Scientist: The target is a putative TrmH family tRNA/rRNA methyltransferase.

Target sequence: MEDKSFLIEGKNSVLEALKAGRPMNKIYVKKGDRAFIKRINELARQNNVPVVEVDENYLNRISETKKHQGVIAQASLKPYLDFEELLTKASSKTREPFIAVLNEIEDPVNLGSILRTCDCLGVNGVIIPKRRACGVTPTVMKVSEGAGEYVDIARVTNIASTLEKLKEKGIWVVGADMDGEVYYEKDLTGPLALVVGGEDKGLGKLVKERCDFLVKIPMMGHVTSMNAAVAFAVIGYEIIRQRALKDAGKA

Starting minibinder: SDAADAQARRDFAALQAAVDAQHPPRVQAKFREAIAEGAEHLGESEDARIEVNKRHRRRVAELLSHGGFSPDVKDRMRDALNVYTAILLRPR

In silico complex, binder last:
Amino acid sequence: MEDKSFLIEGKNSVLEALKAGRPMNKIYVKKGDRAFIKRINELARQNNVPVVEVDENYLNRISETKKHQGVIAQASLKPYLDFEELLTKASSKTREPFIAVLNEIEDPVNLGSILRTCDCLGVNGVIIPKRRACGVTPTVMKVSEGAGEYVDIARVTNIASTLEKLKEKGIWVVGADMDGEVYYEKDLTGPLALVVGGEDKGLGKLVKERCDFLVKIPMMGHVTSMNAAVAFAVIGYEIIRQRALKDAGKA
Amino acid sequence: SDAADAQARRDFAALQAAVDAQHPPRVQAKFREAIAEGAEHLGESEDARIEVNKRHRRRVAELLSHGGFSPDVKDRMRDALNVYTAILLRPR
Repeated sequence: MEDKSFLIEGKNSVLEALKAGRPMNKIYVKKGDRAFIKRINELARQNNVPVVEVDENYLNRISETKKHQGVIAQASLKPYLDFEELLTKASSKTREPFIAVLNEIEDPVNLGSILRTCDCLGVNGVIIPKRRACGVTPTVMKVSEGAGEYVDIARVTNIASTLEKLKEKGIWVVGADMDGEVYYEKDLTGPLALVVGGEDKGLGKLVKERCDFLVKIPMMGHVTSMNAAVAFAVIGYEIIRQRALKDAGKA
Repeated sequence: SDAADAQARRDFAALQAAVDAQHPPRVQAKFREAIAEGAEHLGESEDARIEVNKRHRRRVAELLSHGGFSPDVKDRMRDALNVYTAILLRPR
């Protein structure tokens, strides 16, 4: 790795990174946007981060995405947790963790979108494998619109063995696969891990066999698969809906 | 080992007693079936015990989804099954 820090580009991405308290070397902002400069200075001061006002040409030269929206921050790489750290942290926050397990999600756009959705849903942790997966790269962070700063991520060597460890910790393991039952017909309440796989290969035989049960999204058209990030969001929102209904019924 | 298996059998008996005290008869019957098969496989490979556990977790999952139980009963069923899994898959 070169000595250069990661660049975070775009107004939402930089603001969310500051709110998350991510260590930063400095923030470059375009001269002239007085309202935004005032906002960024307030947050950066709270985090002891210097703000440097620059011409747009400077931002254009250093930008990796070319969609900087007048602001670029230099930040550190996001560290991964190990499995036990992630699960301990998730369980300390709630008695009913919601864990996402991403098997063979290799496209950075899909990973970034899933991380964004995880933040929206309040997912308590994300597990990815070391191999056959996209890591958390600058592109992933940009696509996540800063949500990647909030979501804890663990990398594991073997997904199938990790599913068994989740079950030992009292977490139900549900796989998204066309061999499953319709997702809204299953009880998705309680401590739960949702396992999603790549669009072309699904979960694979062993991972599928290690799930407690499988769910599917009904397909009404000619296309036989759904984008992995979209499938995650559909099933993930149903999980949240069922949890909300359970809580209301107990009131 | 024989000692580990003996402890697991005692833990299964305690689990069945707890289920009998806290759950409806249909749930009691499901756990009786799970415990009997789990006990038969204690001396077998980890893969064999994983397969037994998978089968019975799926049977309980069906009952959770379609059995018509209240949320409190479902929470207790999940707790009981977690104990079952911990006993059956205990490291050897």

Colleague: Every structure and outcome here comes from computation, not measurement.

Scientist: What does R57K do in the binder's helix 3?

Colleague: It ranks far worse than the start. R57 lies against target K167 and forms a salt bridge with target D212, whereas the lysine candidate cannot be placed reliably. The charge is unchanged, so arginine's reach or its broad, flat tip may matter.

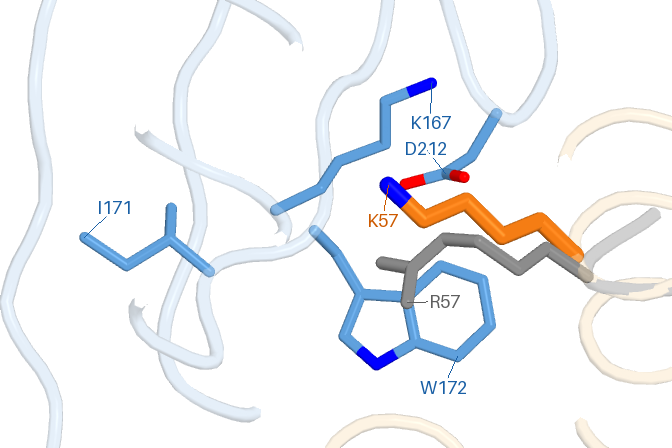
R57K overlaid on the earlier pose, with the old side chain gray, the new one orange, and target K167, I171, W172 and D212 blue. Only one of the repeated predictions is pictured each time, with dashes for its possible hydrogen bonds; a bond that most other predictions lack is treated as absent in the text.

Scientist: And H66M, further along that helix?

Colleague: That is expected to be a much weaker binder. H66 only grazes target E181, E185 and K186, yet methionine leaves the binding mode uncertain. This charged patch may prefer a polar neighbor, though such light contacts hardly explain the size of the drop.

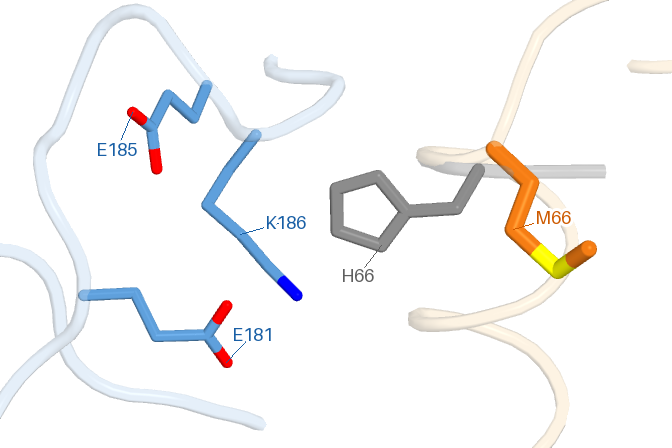
H66M beside target E181, E185 and K186.

Scientist: What about reversing a charge in helix 3 with E62K?

Colleague: The candidate ranks worse. E62 sits near the like-charged target E181 but pairs with target K186. Lysine loses that salt bridge and merely brushes K186, suggesting that the pairing outweighs the repulsion.

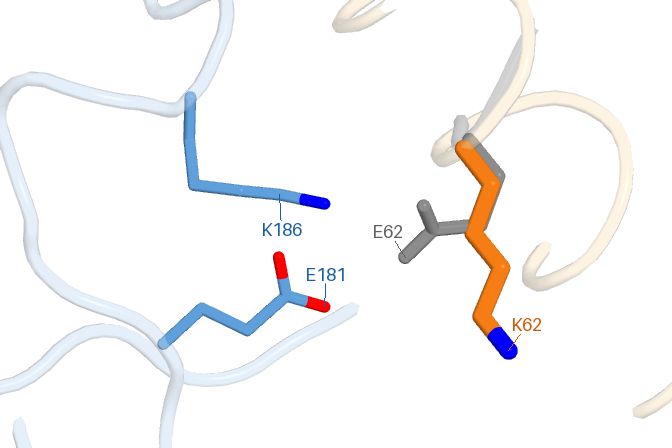
E62K with target E181 and K186.

Scientist: How does E46R, early in helix 3, fare?

Colleague: It ranks better and becomes the incumbent. E46 has no lasting contact with the target, while arginine reaches target E168. The added salt bridge probably accounts for the gain.

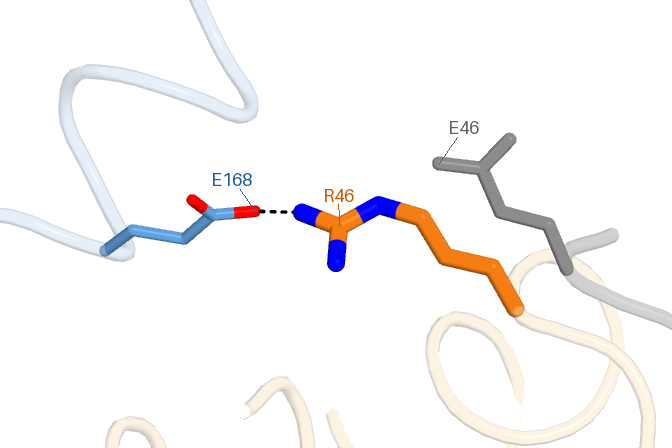
E46R and target E168.

Scientist: From there, what happens with R46S/D72E?

Colleague: A weaker binder is expected, so R46 stays. Serine gives up the bridge to target E168, while binder position 72, in helix 4, only skims target K250 with either acid. The lost bridge is the likelier cause, though the mutations aren't tested separately.

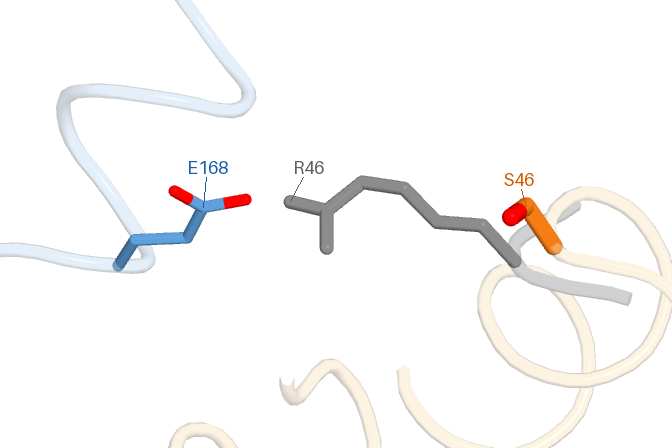
R46S near target E168.

Scientist: And K74Q in helix 4?

Colleague: It ranks far worse than the incumbent. K74 forms a salt bridge with target D187, and with glutamine no convincing complex emerges. A neutral amide presumably cannot replace that charge pairing.

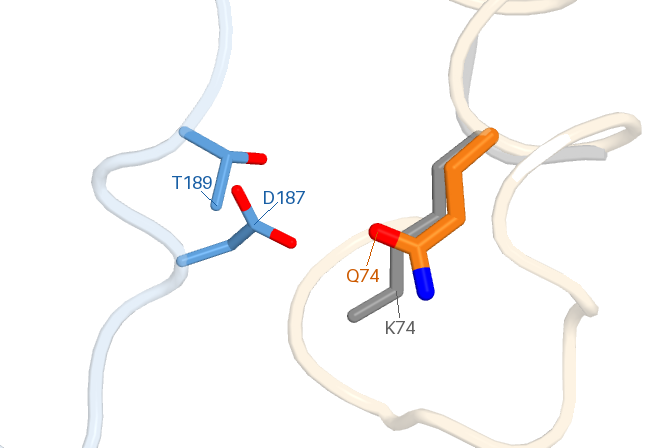
K74Q overlaid on the earlier pose, with target D187 and T189.

Scientist: What does S65D do in helix 3?

Colleague: The prediction is for a much weaker binder. S65 nestles against target K186 and hydrogen-bonds to the backbone of target D187. The aspartate candidate has no dependable placement, perhaps because it replaces a small hydrogen-bond donor with a negative charge beside an acidic loop residue.

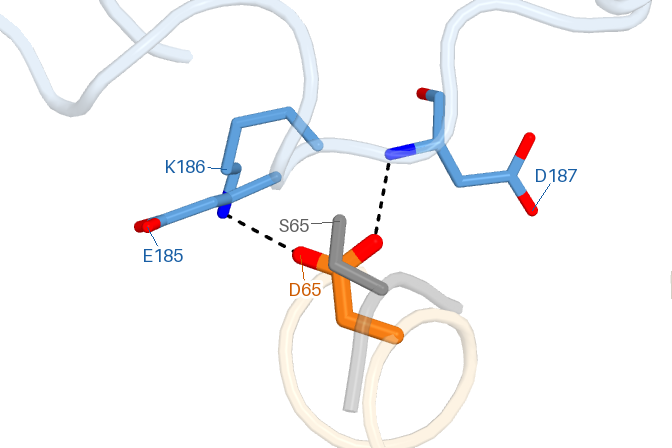
S65D among target E185, K186 and D187.

Scientist: How about L81M/N82T, both in helix 4?

Colleague: This candidate ranks far better, and both mutations join R46 in the incumbent. Their partners stay the same: position 81 rests on target W172 and position 82 on target G170. Elsewhere, binder T85 gains contact with target K167, while binder A61 loses its contact with W172. Flexible methionine may fit the tryptophan ring more closely, and threonine may sit well against the glycine, but neither can be credited alone.

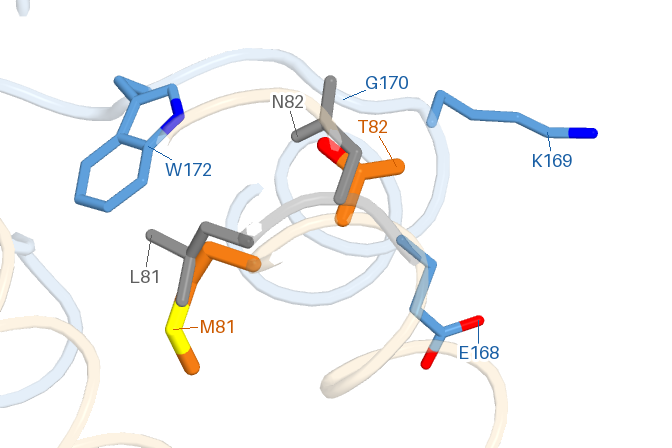
L81M/N82T with target E168, K169, G170 and W172.

Scientist: What about E37I, over in helix 2?

Colleague: The ranking is essentially unchanged, and the incumbent keeps E37. Neither glutamate nor isoleucine steadily touches the target, which fits a position outside the interface.

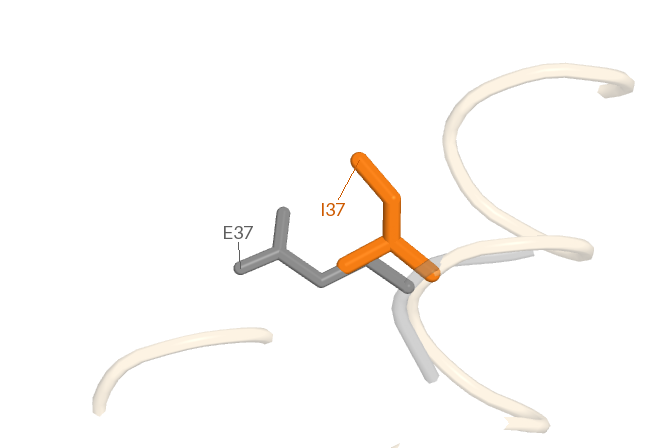
E37I, with no target residue near enough to draw.

Scientist: Back in helix 3, what does R57Y do?

Colleague: It ranks far worse. In the incumbent, R57 lies against target K167, W172 and D212, bridging to D212 despite K167's nearby positive charge. With tyrosine, the binder's placement becomes unclear. Its bulky, neutral ring cannot supply the salt bridge, which may be part of the reason.

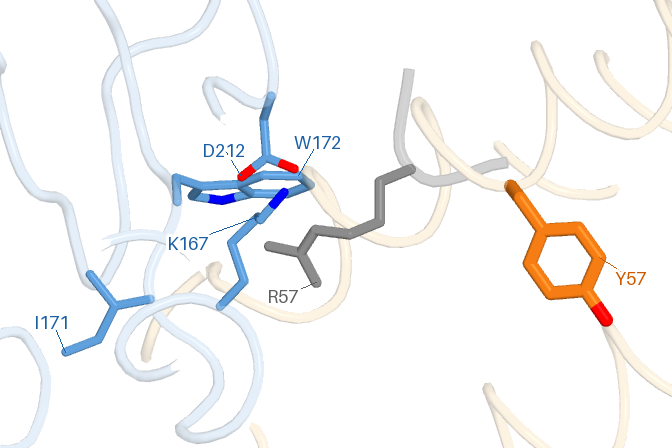
R57Y beside target K167, I171, W172 and D212.

Scientist: And K74G in helix 4?

Colleague: It is expected to be a weaker binder. Glycine drops the bridge to target D187, and packing is also lost between binder L64 and target W172, and between binder T85 and target K167. As with glutamine, the missing charge is a plausible cause, and glycine may also loosen the helix.

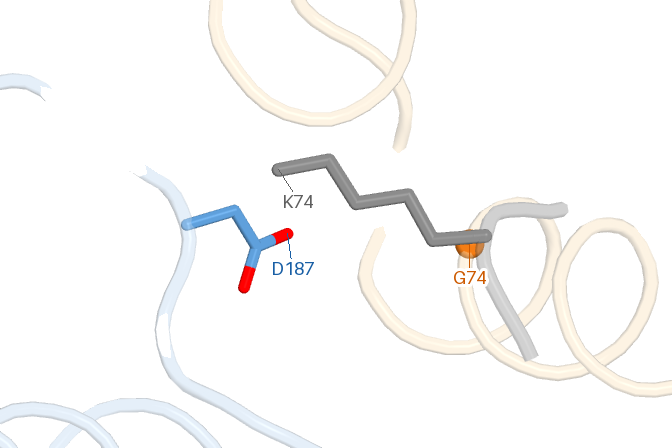
K74G and target D187.

Scientist: How does R57Q compare with the incumbent?

Colleague: It ranks far worse, with no trustworthy arrangement on the target. Glutamine can hydrogen-bond, but it is shorter than arginine and uncharged. It probably cannot stand in for a side chain that both leans on target W172 and pairs with target D212.

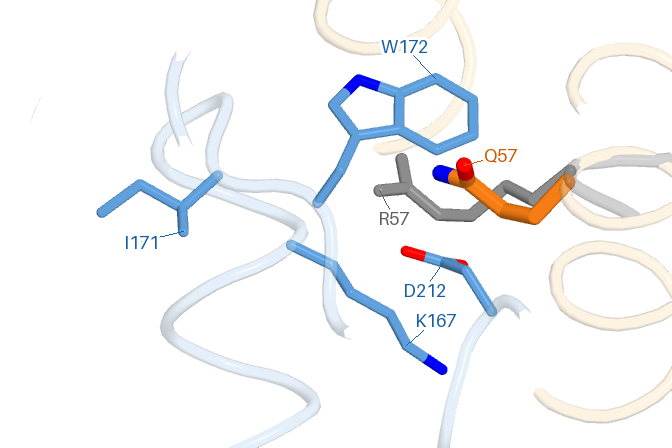
R57Q overlaid on the earlier pose, with target K167, I171, W172 and D212.

Scientist: What happens with A61K in helix 3?

Colleague: The candidate ranks worse. Alanine sits against target F213. Lysine keeps that contact, reaches target W172, and adds a salt bridge and a backbone hydrogen bond with target D187. Other contacts appear too, though binder T85 leaves target K167. These changes don't explain the decline, but the spot may simply suit a small residue.

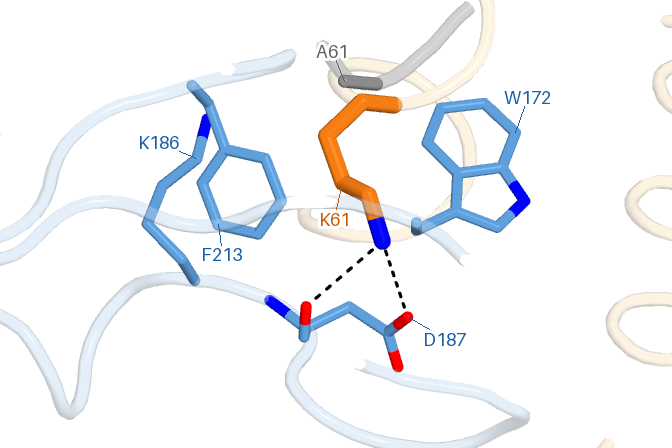
A61K among target W172, K186, D187 and F213.

Scientist: And the neighboring mutations R57K/R58H?

Colleague: Together they give a predicted weaker binder. Here K57 keeps the bridge to target D212 and the packing against target W172, but not against target K167. R58 hydrogen-bonds to the backbone of target E209 and C211, whereas the shorter histidine only grazes D212. Binder I50 and T85 lose packing as well. Lysine can therefore make the bridge in this background, but the blame can't be divided between the mutations.

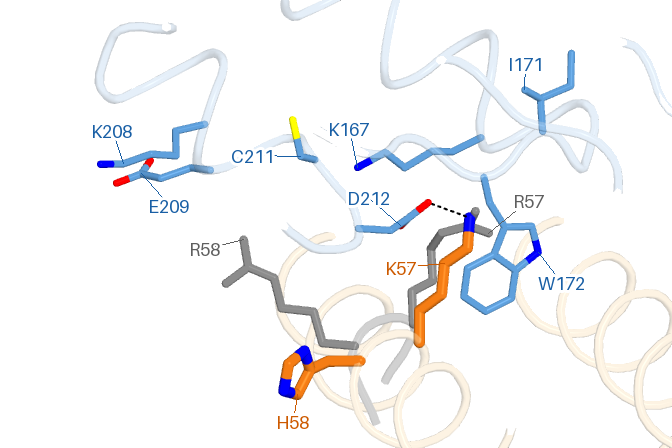
R57K/R58H with target K167, W172, E209, C211 and D212.

Scientist: What does A86R do in helix 4?

Colleague: It is expected to be a stronger binder, and it becomes the incumbent. Alanine makes no persistent contact, while arginine hydrogen-bonds to the backbone of target E168. Its length seems to extend the interface at the edge.

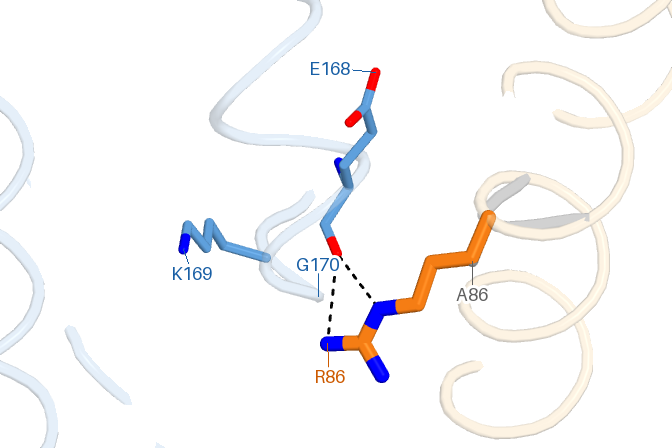
A86R near target E168, K169 and G170.

Scientist: And R78Y, in the same helix?

Colleague: That ranks far worse. R78 lies against target W172 and G190, hydrogen-bonds to target T189 and forms a salt bridge with target D187. Tyrosine preserves much of this but offers D187 a hydrogen bond in place of the bridge. Despite some new packing elsewhere, binder R58 also loses its bonds to the backbone of target E209 and C211. Arginine's charge may help seat the whole interface.

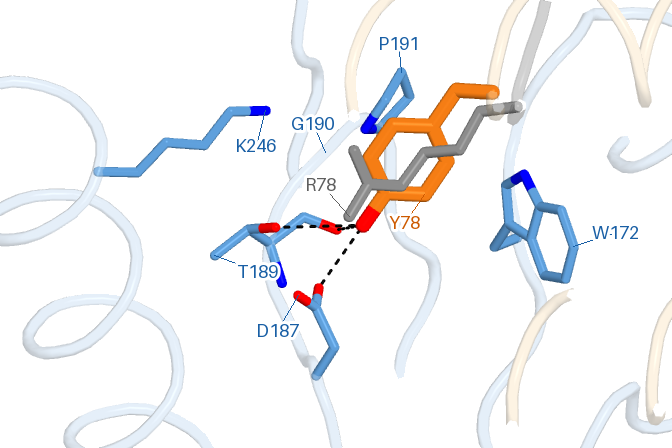
R78Y with target W172, D187, T189, G190, P191 and K246.

Scientist: Which candidate is best overall?

Colleague: The one carrying E46R/L81M/N82T/A86R, which ranks far better than the start and has a confidently predicted interface.

Its sequence is: SDAADAQARRDFAALQAAVDAQHPPRVQAKFREAIAEGAEHLGESRDARIEVNKRHRRRVAELLSHGGFSPDVKDRMRDAMTVYTRILLRPR

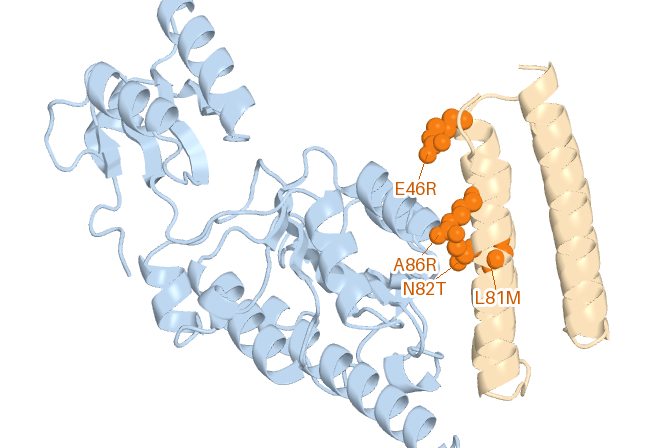
The final complex, with the target pale blue, the binder pale orange and side chains that differ from the start as orange spheres.

Scientist: So what does this target want from a binder?

Colleague: The predictions favor helices 3 and 4 presenting nonpolar side chains to target W172 and F213, with positive charges placed at the acids nearby. On the binder, that means arginine at 57 for target D212, and lysine at 74 and arginine at 78 for target D187. Binder V60, L64 and M81 cover W172, with M81 favored together with T82, while a small A61 suits F213.

Around that core, the predictions favor binder R46 and R86 reaching the side chain and backbone of target E168, respectively. They also favor keeping binder R58 and S65 for hydrogen bonds to the target's backbone, E62 for target K186, and H66, which hydrogen-bonds to target E181 in the best design. They disfavor removing the established salt bridges, replacing R57 even with lysine, or putting lysine at 61, aspartate at 65 or methionine at 66. Added positive charge is predicted to help where it finds a new partner at the edge, but more contacts alone do not ensure a better rank.